# A helical minibinder against a ubiquitin-conjugating enzyme

The target is a ubiquitin-conjugating enzyme from *Bythopirellula polymerisocia*, possibly a single domain of it.

Target sequence: MSTLEHDLRNLSCAGFSLWVDERRRFVIVEHVQLPLGYDRHWIPVLIELPRSYPMVPPGVGGNRVYIPKGMRFLGSLLQDVHPACTPNFITPGWRDWAWLCYEKIDWNPLRDDLITFIELIRANLTNPTTF

Starting binder: PPGESEEERRRRRRQMRKEPDQKMRELSGSPAELKQLARDSLEDVAAARRSLAEAARTGAYPDAIEMLDYLDVLEQAARKILAER

Structure prediction before any mutation:
């Protein structure tokens, strides 16, 4: 079983509800809890998966992370969320995705996994830069 | 990870840089899988470099420089694997 399959299983076992692309191009983590201050408590997070996962982490280069369009923190839109940038593939449901562009990825392929990556995303959403 | 100091982050990144060849071998169950992982890594490195080069033109990200260093080491390991024997 590949490292990706192990990490997806571990994410599911940790209680995350997942939608996994059959061809493993992306995964949607359906209910990620947001920090306080947002206009909603839970969001889906779409993570594009590099072919060499875990050697190259998600969220770098052409492998993007997407969250819902129009999220507001304390009433303001987020500067690092790009609503004109959407996934290149069809996703389940009628969802309006926006690219979450975050700057800081610290990655160890033997230690980090999708659970730690979700926590990294949550950390990046804790004190966002707003308009 | 959140709460990590600058020194702790540098130490962790140094450890990552030492082990890409070992990590690829540990993750691969056969020589064919190892070569495929190396090829996939090179493709992902190339894509990552293109995106990070665009970001660097608009202003350097501190962690982008560290990721570029990691990508260099990963590329070297992958090319070495593909050239072996």
């Amino acid at each position: 079983m590949s490292t990706l399959e192990h990490d997806l299983r571990n994410l599911s076992c940790a209680g995350f509800s997942l939608w996994v692309d059959e061809r493993r191009r992306f995964v949607i983590v359906e209910h990620v809890q947001l920090p306080l201050g947002y206009d909603r408590h839970w969001i889906p997070v779409l993570i594009e998966l590099p072919r060499s996962y875990p050697m190259v982490p998600p969220g770098v280069g052409g492998n993007r992370v997407y969250i819902p369009k129009g999220m507001r923190f304390l009433g303001s839109l987020l500067q690092d969320v790009h609503p004109a940038c959407t996934p290149n593939f069809i996703t389940p449901g009628w969802r309006d995705w926006a690219w979450l562009c975050y700057e800081k990825i610290d990655w160890n392929p033997l230690r980090d996994d999708l659970i730690t990556f979700i926590e990294l995303i949550r950390a990046n959403l804790t004190n966002p830069t707003t308009f | 990870p959140p709460g990590e100091s600058e020194e702790e982050r540098r130490r962790r990144r140094r450890q990552m840089r030492k082990e890409p060849d070992q990590k690829m071998r540990e993750l691969s169950g056969s020589p064919a899988e190892l070569k495929q992982l190396a090829r996939d890594s090179l493709e992902d490195v190339a894509a990552a470099r293109r995106s990070l080069a665009e970001a660097a033109r608009t202003g350097a990200y501190p962690d982008a420089i560290e990721m570029l260093d990691y990508l260099d080491v990963l590329e070297q390991a992958a090319r070495k694997i593909l050239a072996e024997r």

All structures here are computed, and every verdict on binding is a prediction from a modelled interface, not a measurement.

The 85-residue binder lays three helices against a site made mostly of loops. Helix 1 reaches the target's Met55, Pro109 and Leu110, helix 2 runs from its Arg51 to its Gly61, and helix 3 meets its Met55, Val60 and Ile105. Each design adds substitutions to the reference, the best binder so far.

## The edges of the interface

Binding with p.Arg9Met and p.Leu74Ile is predicted to hold. Neither residue at binder position 9 makes a steady contact. Leu74 in helix 3 packs against the target's Met55, which the β-branched isoleucine only grazes, while binder Tyr70 picks up the target's Trp107. The loss and gain may offset each other. The starting design remains the reference.

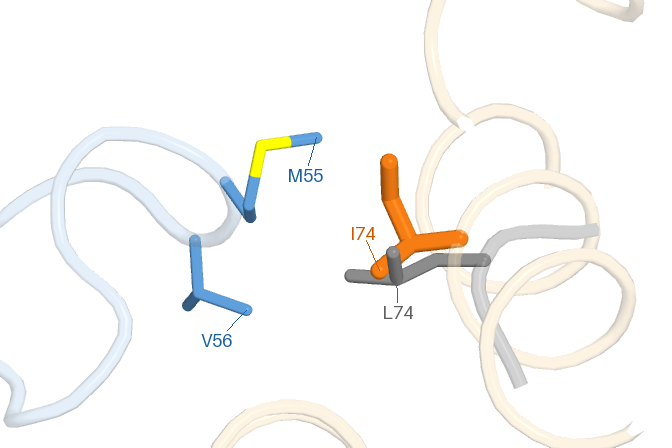
Position 74 with p.Leu74Ile near the target's Met55 and Val56, with the old side chain gray, the new one orange and target residues blue. In every panel, a dashed line is a polar contact in that particular model; the text follows the consensus of the predictions, so the two can differ.

With p.Leu27Ala, p.Asp40Tyr and p.Leu71His, the model gives a likely poorer binder than the reference. In helix 1, alanine is too short to keep Leu27's packing on the target's Thr3 and Pro54. Tyr40 still lies against the target's Arg51 and Ser52 but cannot form aspartate's salt bridge. His71 brings a polar ring to the fringe of the target's Val56, Pro57 and Val60, and binder Ser51 and Met67 lose packing. Any of these could contribute.

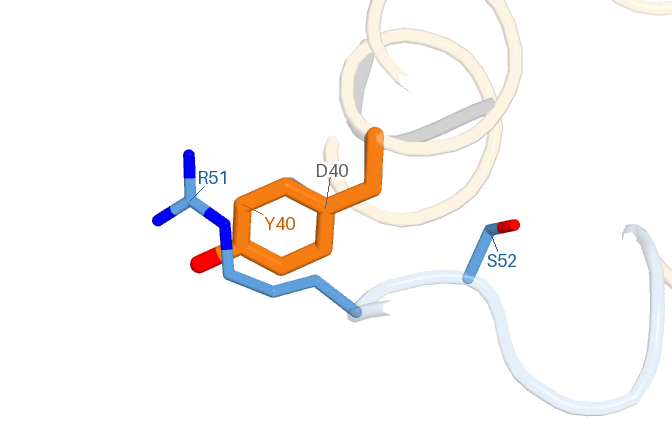
The p.Asp40Tyr substitution beside the target's Arg51 and Ser52.

Together, p.Arg12Leu and p.Asp63Leu leave predicted binding about unchanged. Leu12 brushes the target's Asn108, where arginine had no steady contact. In a binder loop, Leu63 gives up aspartate's contact with the target's Lys104 and skims Glu103. Binder Lys23 and Met67 lose some packing, and the salt bridge from Asp40 to the target's Arg51 disappears, which suggests that it is dispensable. Neither substitution is kept.

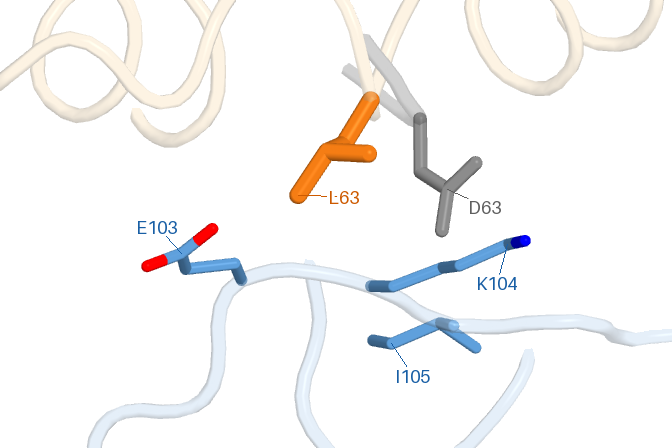
The p.Asp63Leu substitution with the target's Glu103, Lys104 and Ile105.

If p.Lys23Tyr, p.Tyr61Thr and p.Leu74Met are tested together, the design is expected to fall behind the reference. Lysine's long, flexible chain spans the target's Met55, Pro109 and Leu110, whereas Tyr23 keeps only the latter pair. The small Thr61 loses the binder loop's contact with the target's Glu103, and Met74 still packs on Met55. The losses seem to outweigh new packing of binder Glu26 and Leu27 on the target's Leu110.

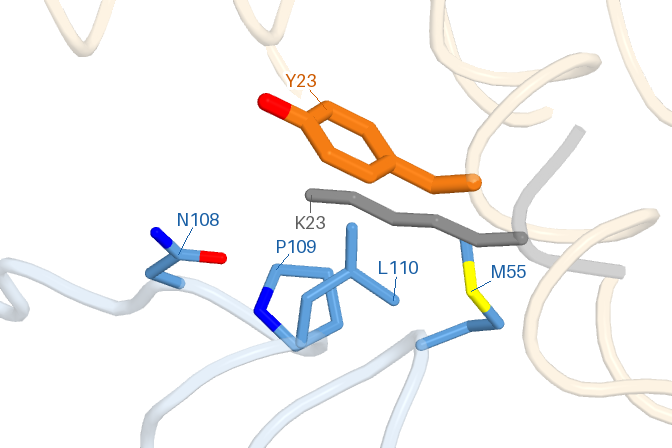
The p.Lys23Tyr substitution among the target's Met55, Asn108, Pro109 and Leu110.

## Helices 1 and 2 along the target's loops

Predicted binding with p.Glu19Asn, p.Glu26Asp and p.Ala48Lys worsens. The shorter side chains at 19 and 26 lose faint contacts with the target's Leu110. Lys48 in helix 2 reaches much further than alanine, packing on the target's Val56 and Val60 and hydrogen bonding to Asn63. Binder Arg9 also gains a salt bridge to the target's Asp106, though binder Asp63 leaves Lys104. The contacts do not readily explain the decline, although placing a charge against valines may carry a cost.

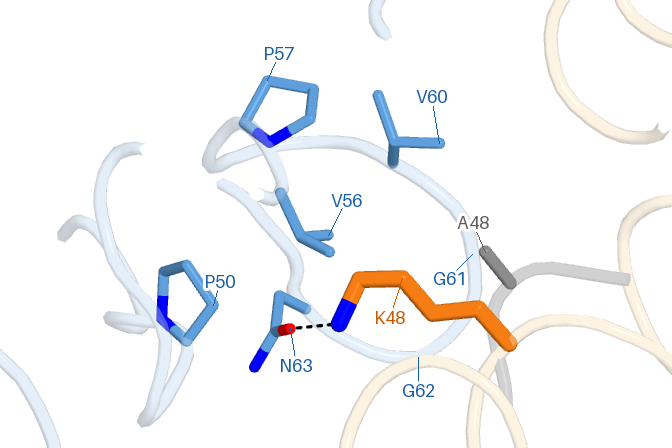
The p.Ala48Lys substitution with nearby target residues, including Val56, Val60 and Asn63.

The combination of p.Glu19Gln, p.Leu27Pro and p.Val45Ala is predicted to be a far poorer binder, and the model cannot place it reliably. Binder Glu19 and Val45 have only marginal contacts in the reference, but Leu27 rests on the target's Thr3 and Pro54. Proline lacks the backbone NH that a helix needs, so distortion of helix 1 is a plausible cause.

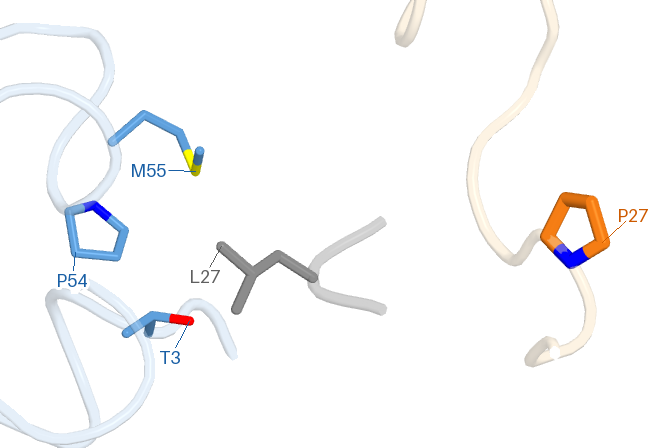
The p.Leu27Pro variant overlaid on the reference pose, with the target's Thr3, Pro54 and Met55.

The helix 2 pair p.Ala47Arg and p.Ser51Val strengthens predicted binding. Ala47 hardly reaches the target's Gly61 and Gly62, while arginine extends to hydrogen bond with Asn63. Val51 keeps serine's packing on the target's Gly61 with a larger, nonpolar surface. Glycines leave the backbone exposed, which may suit both close packing and a long hydrogen-bond donor. Binder Asp63 loses its contact with the target's Lys104. Both substitutions enter the new reference.

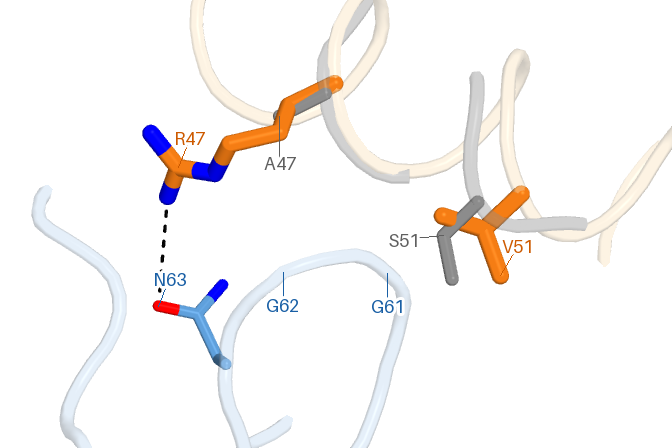
The p.Ser51Val and p.Ala47Arg substitutions beside the target's Gly61, Gly62 and Asn63.

If p.Asp40Glu, p.Glu43Trp and p.Val45Leu are tested, the design is expected to land far behind, as no dependable complex emerges. In the current reference, binder Asp40 and Glu43 both form salt bridges with the target's Arg51. Glu40 moves one charge outward, and Trp43 replaces the other with a bulky ring. Leu45 adds size near the target's Val56. Crowding along helix 2 is one possible explanation.

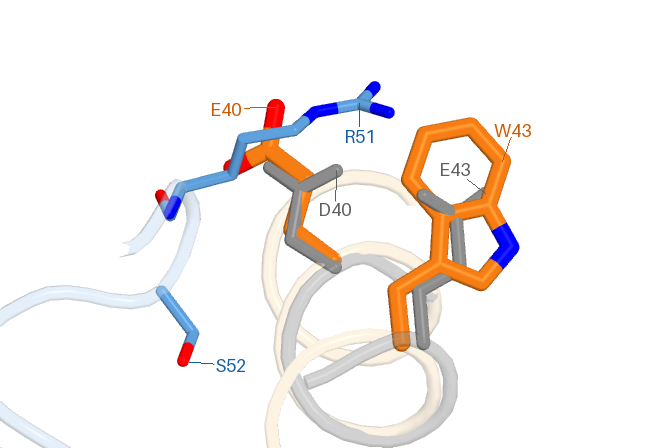
The p.Asp40Glu and p.Glu43Trp variant superposed on the reference pose near the target's Arg51 and Ser52.

## Around the target's Ser52, Met55 and Val56

Predicted binding with p.Glu4Ile, p.Ser41Lys and p.Leu52Ala worsens sharply, leaving the pose uncertain. Binder Glu4 and Leu52 have no steady target contact, and Ser41 just touches the target's Ser52 and Met55. Lysine may be too long for that spot, or shortening the binder's Leu52 may loosen its own fold.

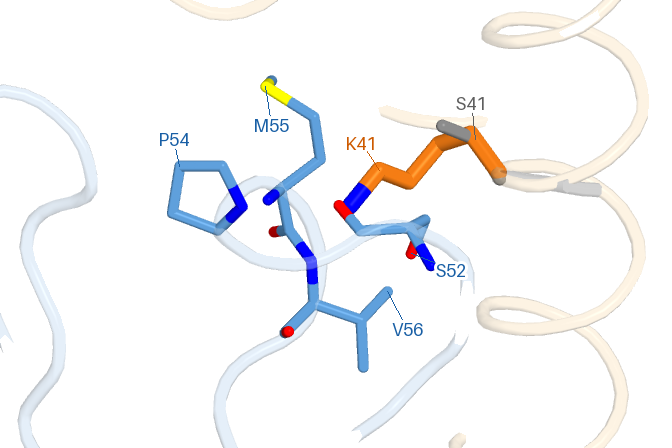
The p.Ser41Lys variant placed on the reference pose, with the target's Ser52, Pro54, Met55 and Val56.

With p.Leu27Met, p.Leu37Trp and p.Tyr70Glu, the prediction is a much poorer binder with no settled placement. Met27 stays hydrophobic by the target's Pro54, but Trp37 is far larger than the leucine packed on the target's Ser52 and Met55. Binder Tyr70 hydrogen bonds to the Met55 backbone and packs on Met55 and Pro109. Glutamate would offer that nonpolar patch a charge in place of a ring.

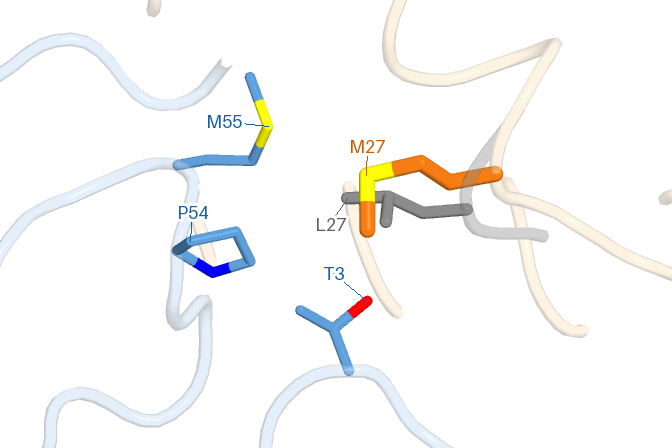
The p.Leu27Met variant overlaid on the reference pose by the target's Thr3, Pro54 and Met55.

Introducing p.Lys23Ile and p.Asp44His greatly weakens predicted binding, and the model finds no convincing arrangement. Asp44 in helix 2 hydrogen bonds to the backbone of the target's Arg51 and Ser52 and to the Ser52 side chain. A compact carboxylate suits such clustered donors, and a histidine ring is unlikely to match it. Isoleucine also lacks Lys23's reach across the target's Met55, Pro109 and Leu110.

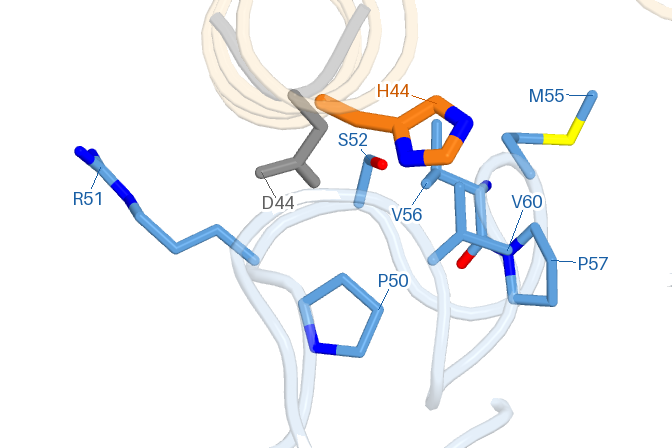
The p.Asp44His variant superposed on the reference pose, with target residues including Arg51, Ser52 and Val56.

If p.Leu37Tyr and p.Ala48Leu are tested, the design is expected to trail by a wide margin, with its position unresolved. Both enlarge helix 2 side chains that already touch the target, Leu37 at Ser52 and Met55, and Ala48 at Gly61. The extra bulk may hold the helix away from these loops.

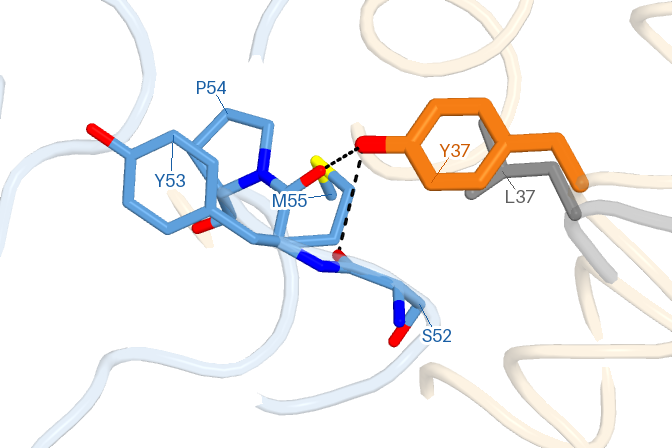
The p.Leu37Tyr substitution beside the target's Ser52, Tyr53, Pro54 and Met55.

Predicted binding with p.Met24Gln and p.Tyr70Gly falls steeply, and no trustworthy pose remains. Both original residues pack on the target's Met55, from helices 1 and 3 respectively. Glutamine makes one side of that enclosure polar. Glycine removes the tyrosine ring and its hydrogen bond altogether, and may also destabilize the helix.

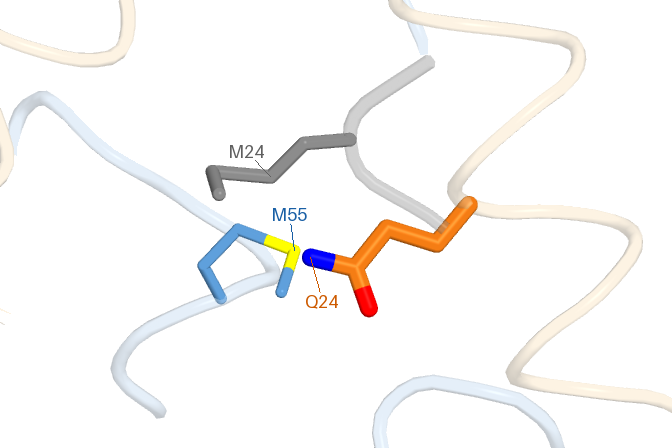
The p.Met24Gln variant placed on the reference pose next to the target's Met55.

The design with p.Met16Gln, p.Val45Asp and p.Ala48His is predicted to be far poorer than the reference and cannot be positioned with confidence. Binder Met16 has no steady contact to lose. Asp45 would put a charge near the target's nonpolar Val56, and His48 a ring where alanine fits against Gly61. Lysine, leucine and histidine at 48 all appear in poorer designs, hinting at limited room, though none appears alone.

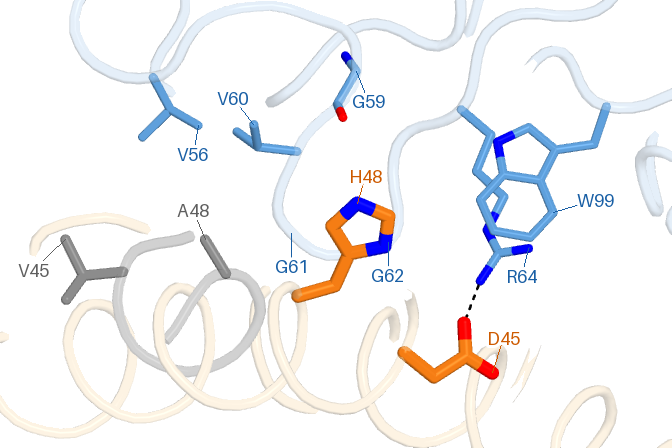
The p.Ala48His and p.Val45Asp substitutions with target residues including Val56, Val60 and Gly61.

## From the target's Arg51 to its Leu110

Together, p.Glu19Asn, p.Pro20Asn and p.Asp40Leu strengthen predicted binding. Asn19 keeps the contact that glutamate makes with the target's Leu110 in the reference, and Asn20 packs on Met55, which proline only skims. Leu40 gives up the salt bridge and sits lightly by the target's Arg51 and Ser52. Binder Gln22 gains the target's Leu110, and Tyr70 gains Pro57 and Trp107. Removing proline may let helix 1 settle closer. Asn19 also occurs in an earlier, poorer design, so it does not guarantee a gain. All three are carried into the new reference.

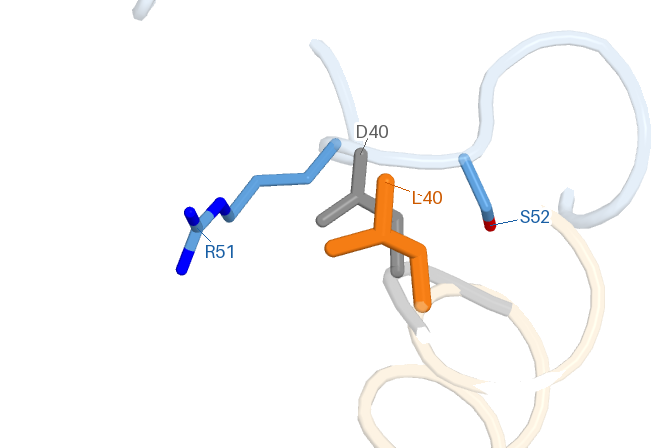
The p.Asp40Leu substitution next to the target's Arg51 and Ser52.

If p.Leu27Met, p.Asp44Leu and p.Arg47Ser are tested, the design is expected to fall far behind, with no reliable binding mode. Leucine cannot make Asp44's hydrogen bonds to the target's Arg51 and Ser52. Serine is probably too short to replace Arg47, which now bonds to the target's Gly62 backbone as well as Asn63. Losing both polar anchors seems a likelier cause than the conservative change at 27.

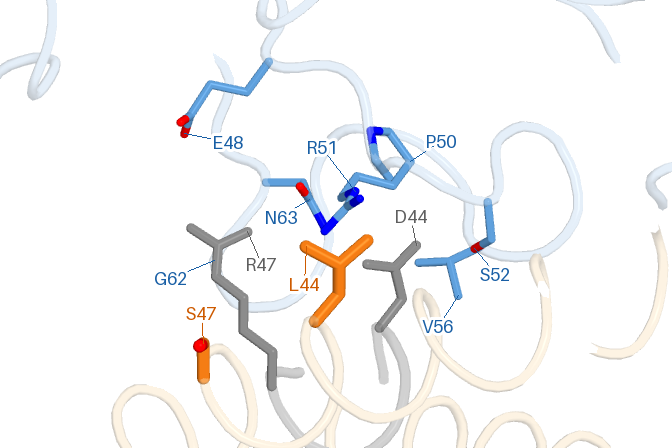
The p.Asp44Leu and p.Arg47Ser variant overlaid on the reference pose, with target residues including Arg51, Ser52, Gly62 and Asn63.

Predicted binding with p.Glu43Tyr and p.Tyr70Met worsens greatly, and the placement becomes doubtful. Binder Glu43 now barely reaches the target's Arg51, whereas Tyr70 packs on Met55, Pro57 and Trp107. Methionine is hydrophobic but has neither the flat ring nor the hydroxyl for bonding to the Met55 backbone. The added bulk at 43 may also matter.

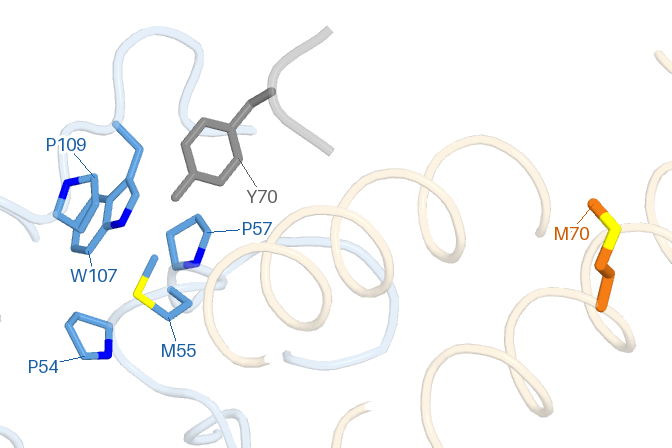
The p.Tyr70Met variant superposed on the reference pose among the target's Pro54, Met55, Pro57, Trp107 and Pro109.

With p.Asn19Asp, p.Leu40Val and p.Tyr70Val, the model again gives a much poorer binder and no clear pose. Asp19 brings a charge to the target's Leu110, and Val40 shortens a side chain with little contact. Val70 is probably too small to span the target's Met55, Pro57 and Trp107, and its side chain cannot hydrogen bond.

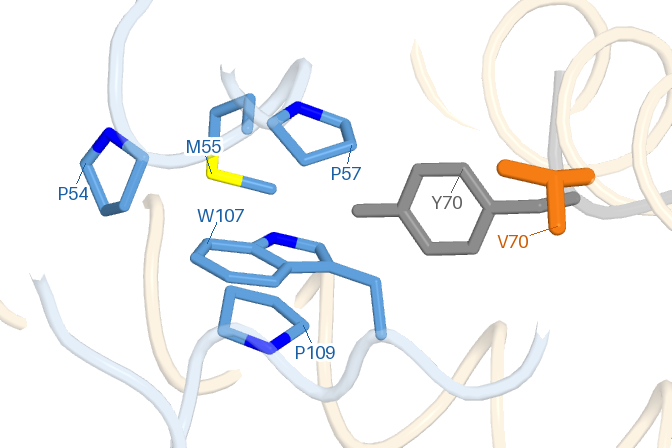
The p.Tyr70Val variant placed on the reference pose, with the target's Pro54, Met55, Pro57, Trp107 and Pro109.

The pair p.Lys23Phe and p.Met67Asn greatly weakens predicted binding. Phe23 keeps lysine's partners on the target and adds Pro54, but binder Asn19, Asn20 and Leu27 lose contacts, as though the ring shifts helix 1. In helix 3, the short, polar Asn67 gives up methionine's packing on the target's Val60 and only brushes Gly59 and Gly61. New contacts from binder Glu26 and Leu40 apparently do not compensate.

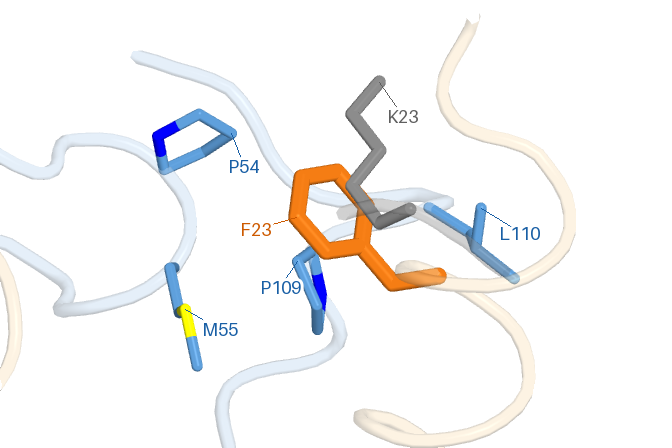
The p.Lys23Phe substitution among the target's Pro54, Met55, Pro109 and Leu110.

## What the target wants

The best design carries p.Glu19Asn, p.Pro20Asn, p.Asp40Leu, p.Ala47Arg and p.Ser51Val. It is predicted to bind far better than the starting design, with a confidently modelled interface.

Final binder: PPGESEEERRRRRRQMRKNNDQKMRELSGSPAELKQLARLSLEDVARARRVLAEAARTGAYPDAIEMLDYLDVLEQAARKILAER

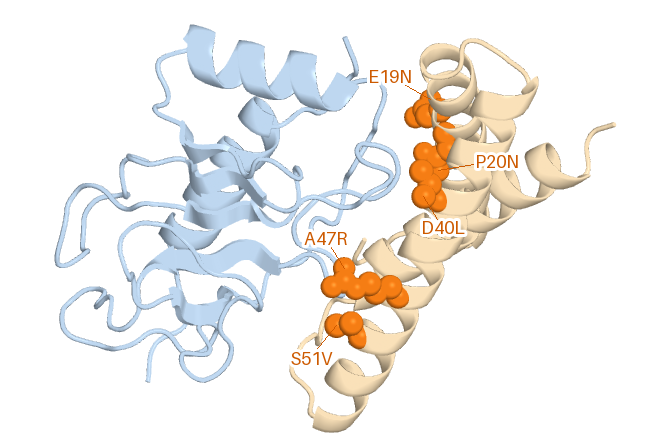
The whole final complex, with the target pale blue, the binder pale orange and side chains that differ from the start as orange spheres.

The substitutions always come in groups, so preferences at single positions are inferences. The predictions favor enclosing the target's Met55 with binder Asn20, Lys23, Met24, Leu37, Tyr70 and Leu74, largely through nonpolar packing. Position 70 appears to need both an aromatic ring and a hydrogen-bond donor. Leu27 and Met67 supply hydrophobic contact with the target's Pro54 and Val60, while binder Asn19, Gln22 and a long, flexible Lys23 cover its Leu110.

On helix 2, the predictions favor a short carboxylate at 44 for the target's Arg51–Ser52 backbone, a long donor such as arginine at 47 for its Gly62 and Asn63, and a compact valine at 51 against its Gly61. A salt bridge from binder position 40 appears unnecessary. They disfavor extra bulk at binder positions 37, 41 and 48, proline or alanine at 27, charge at 45, and replacing Lys23, Asp44 or Tyr70 with any of the residues tried.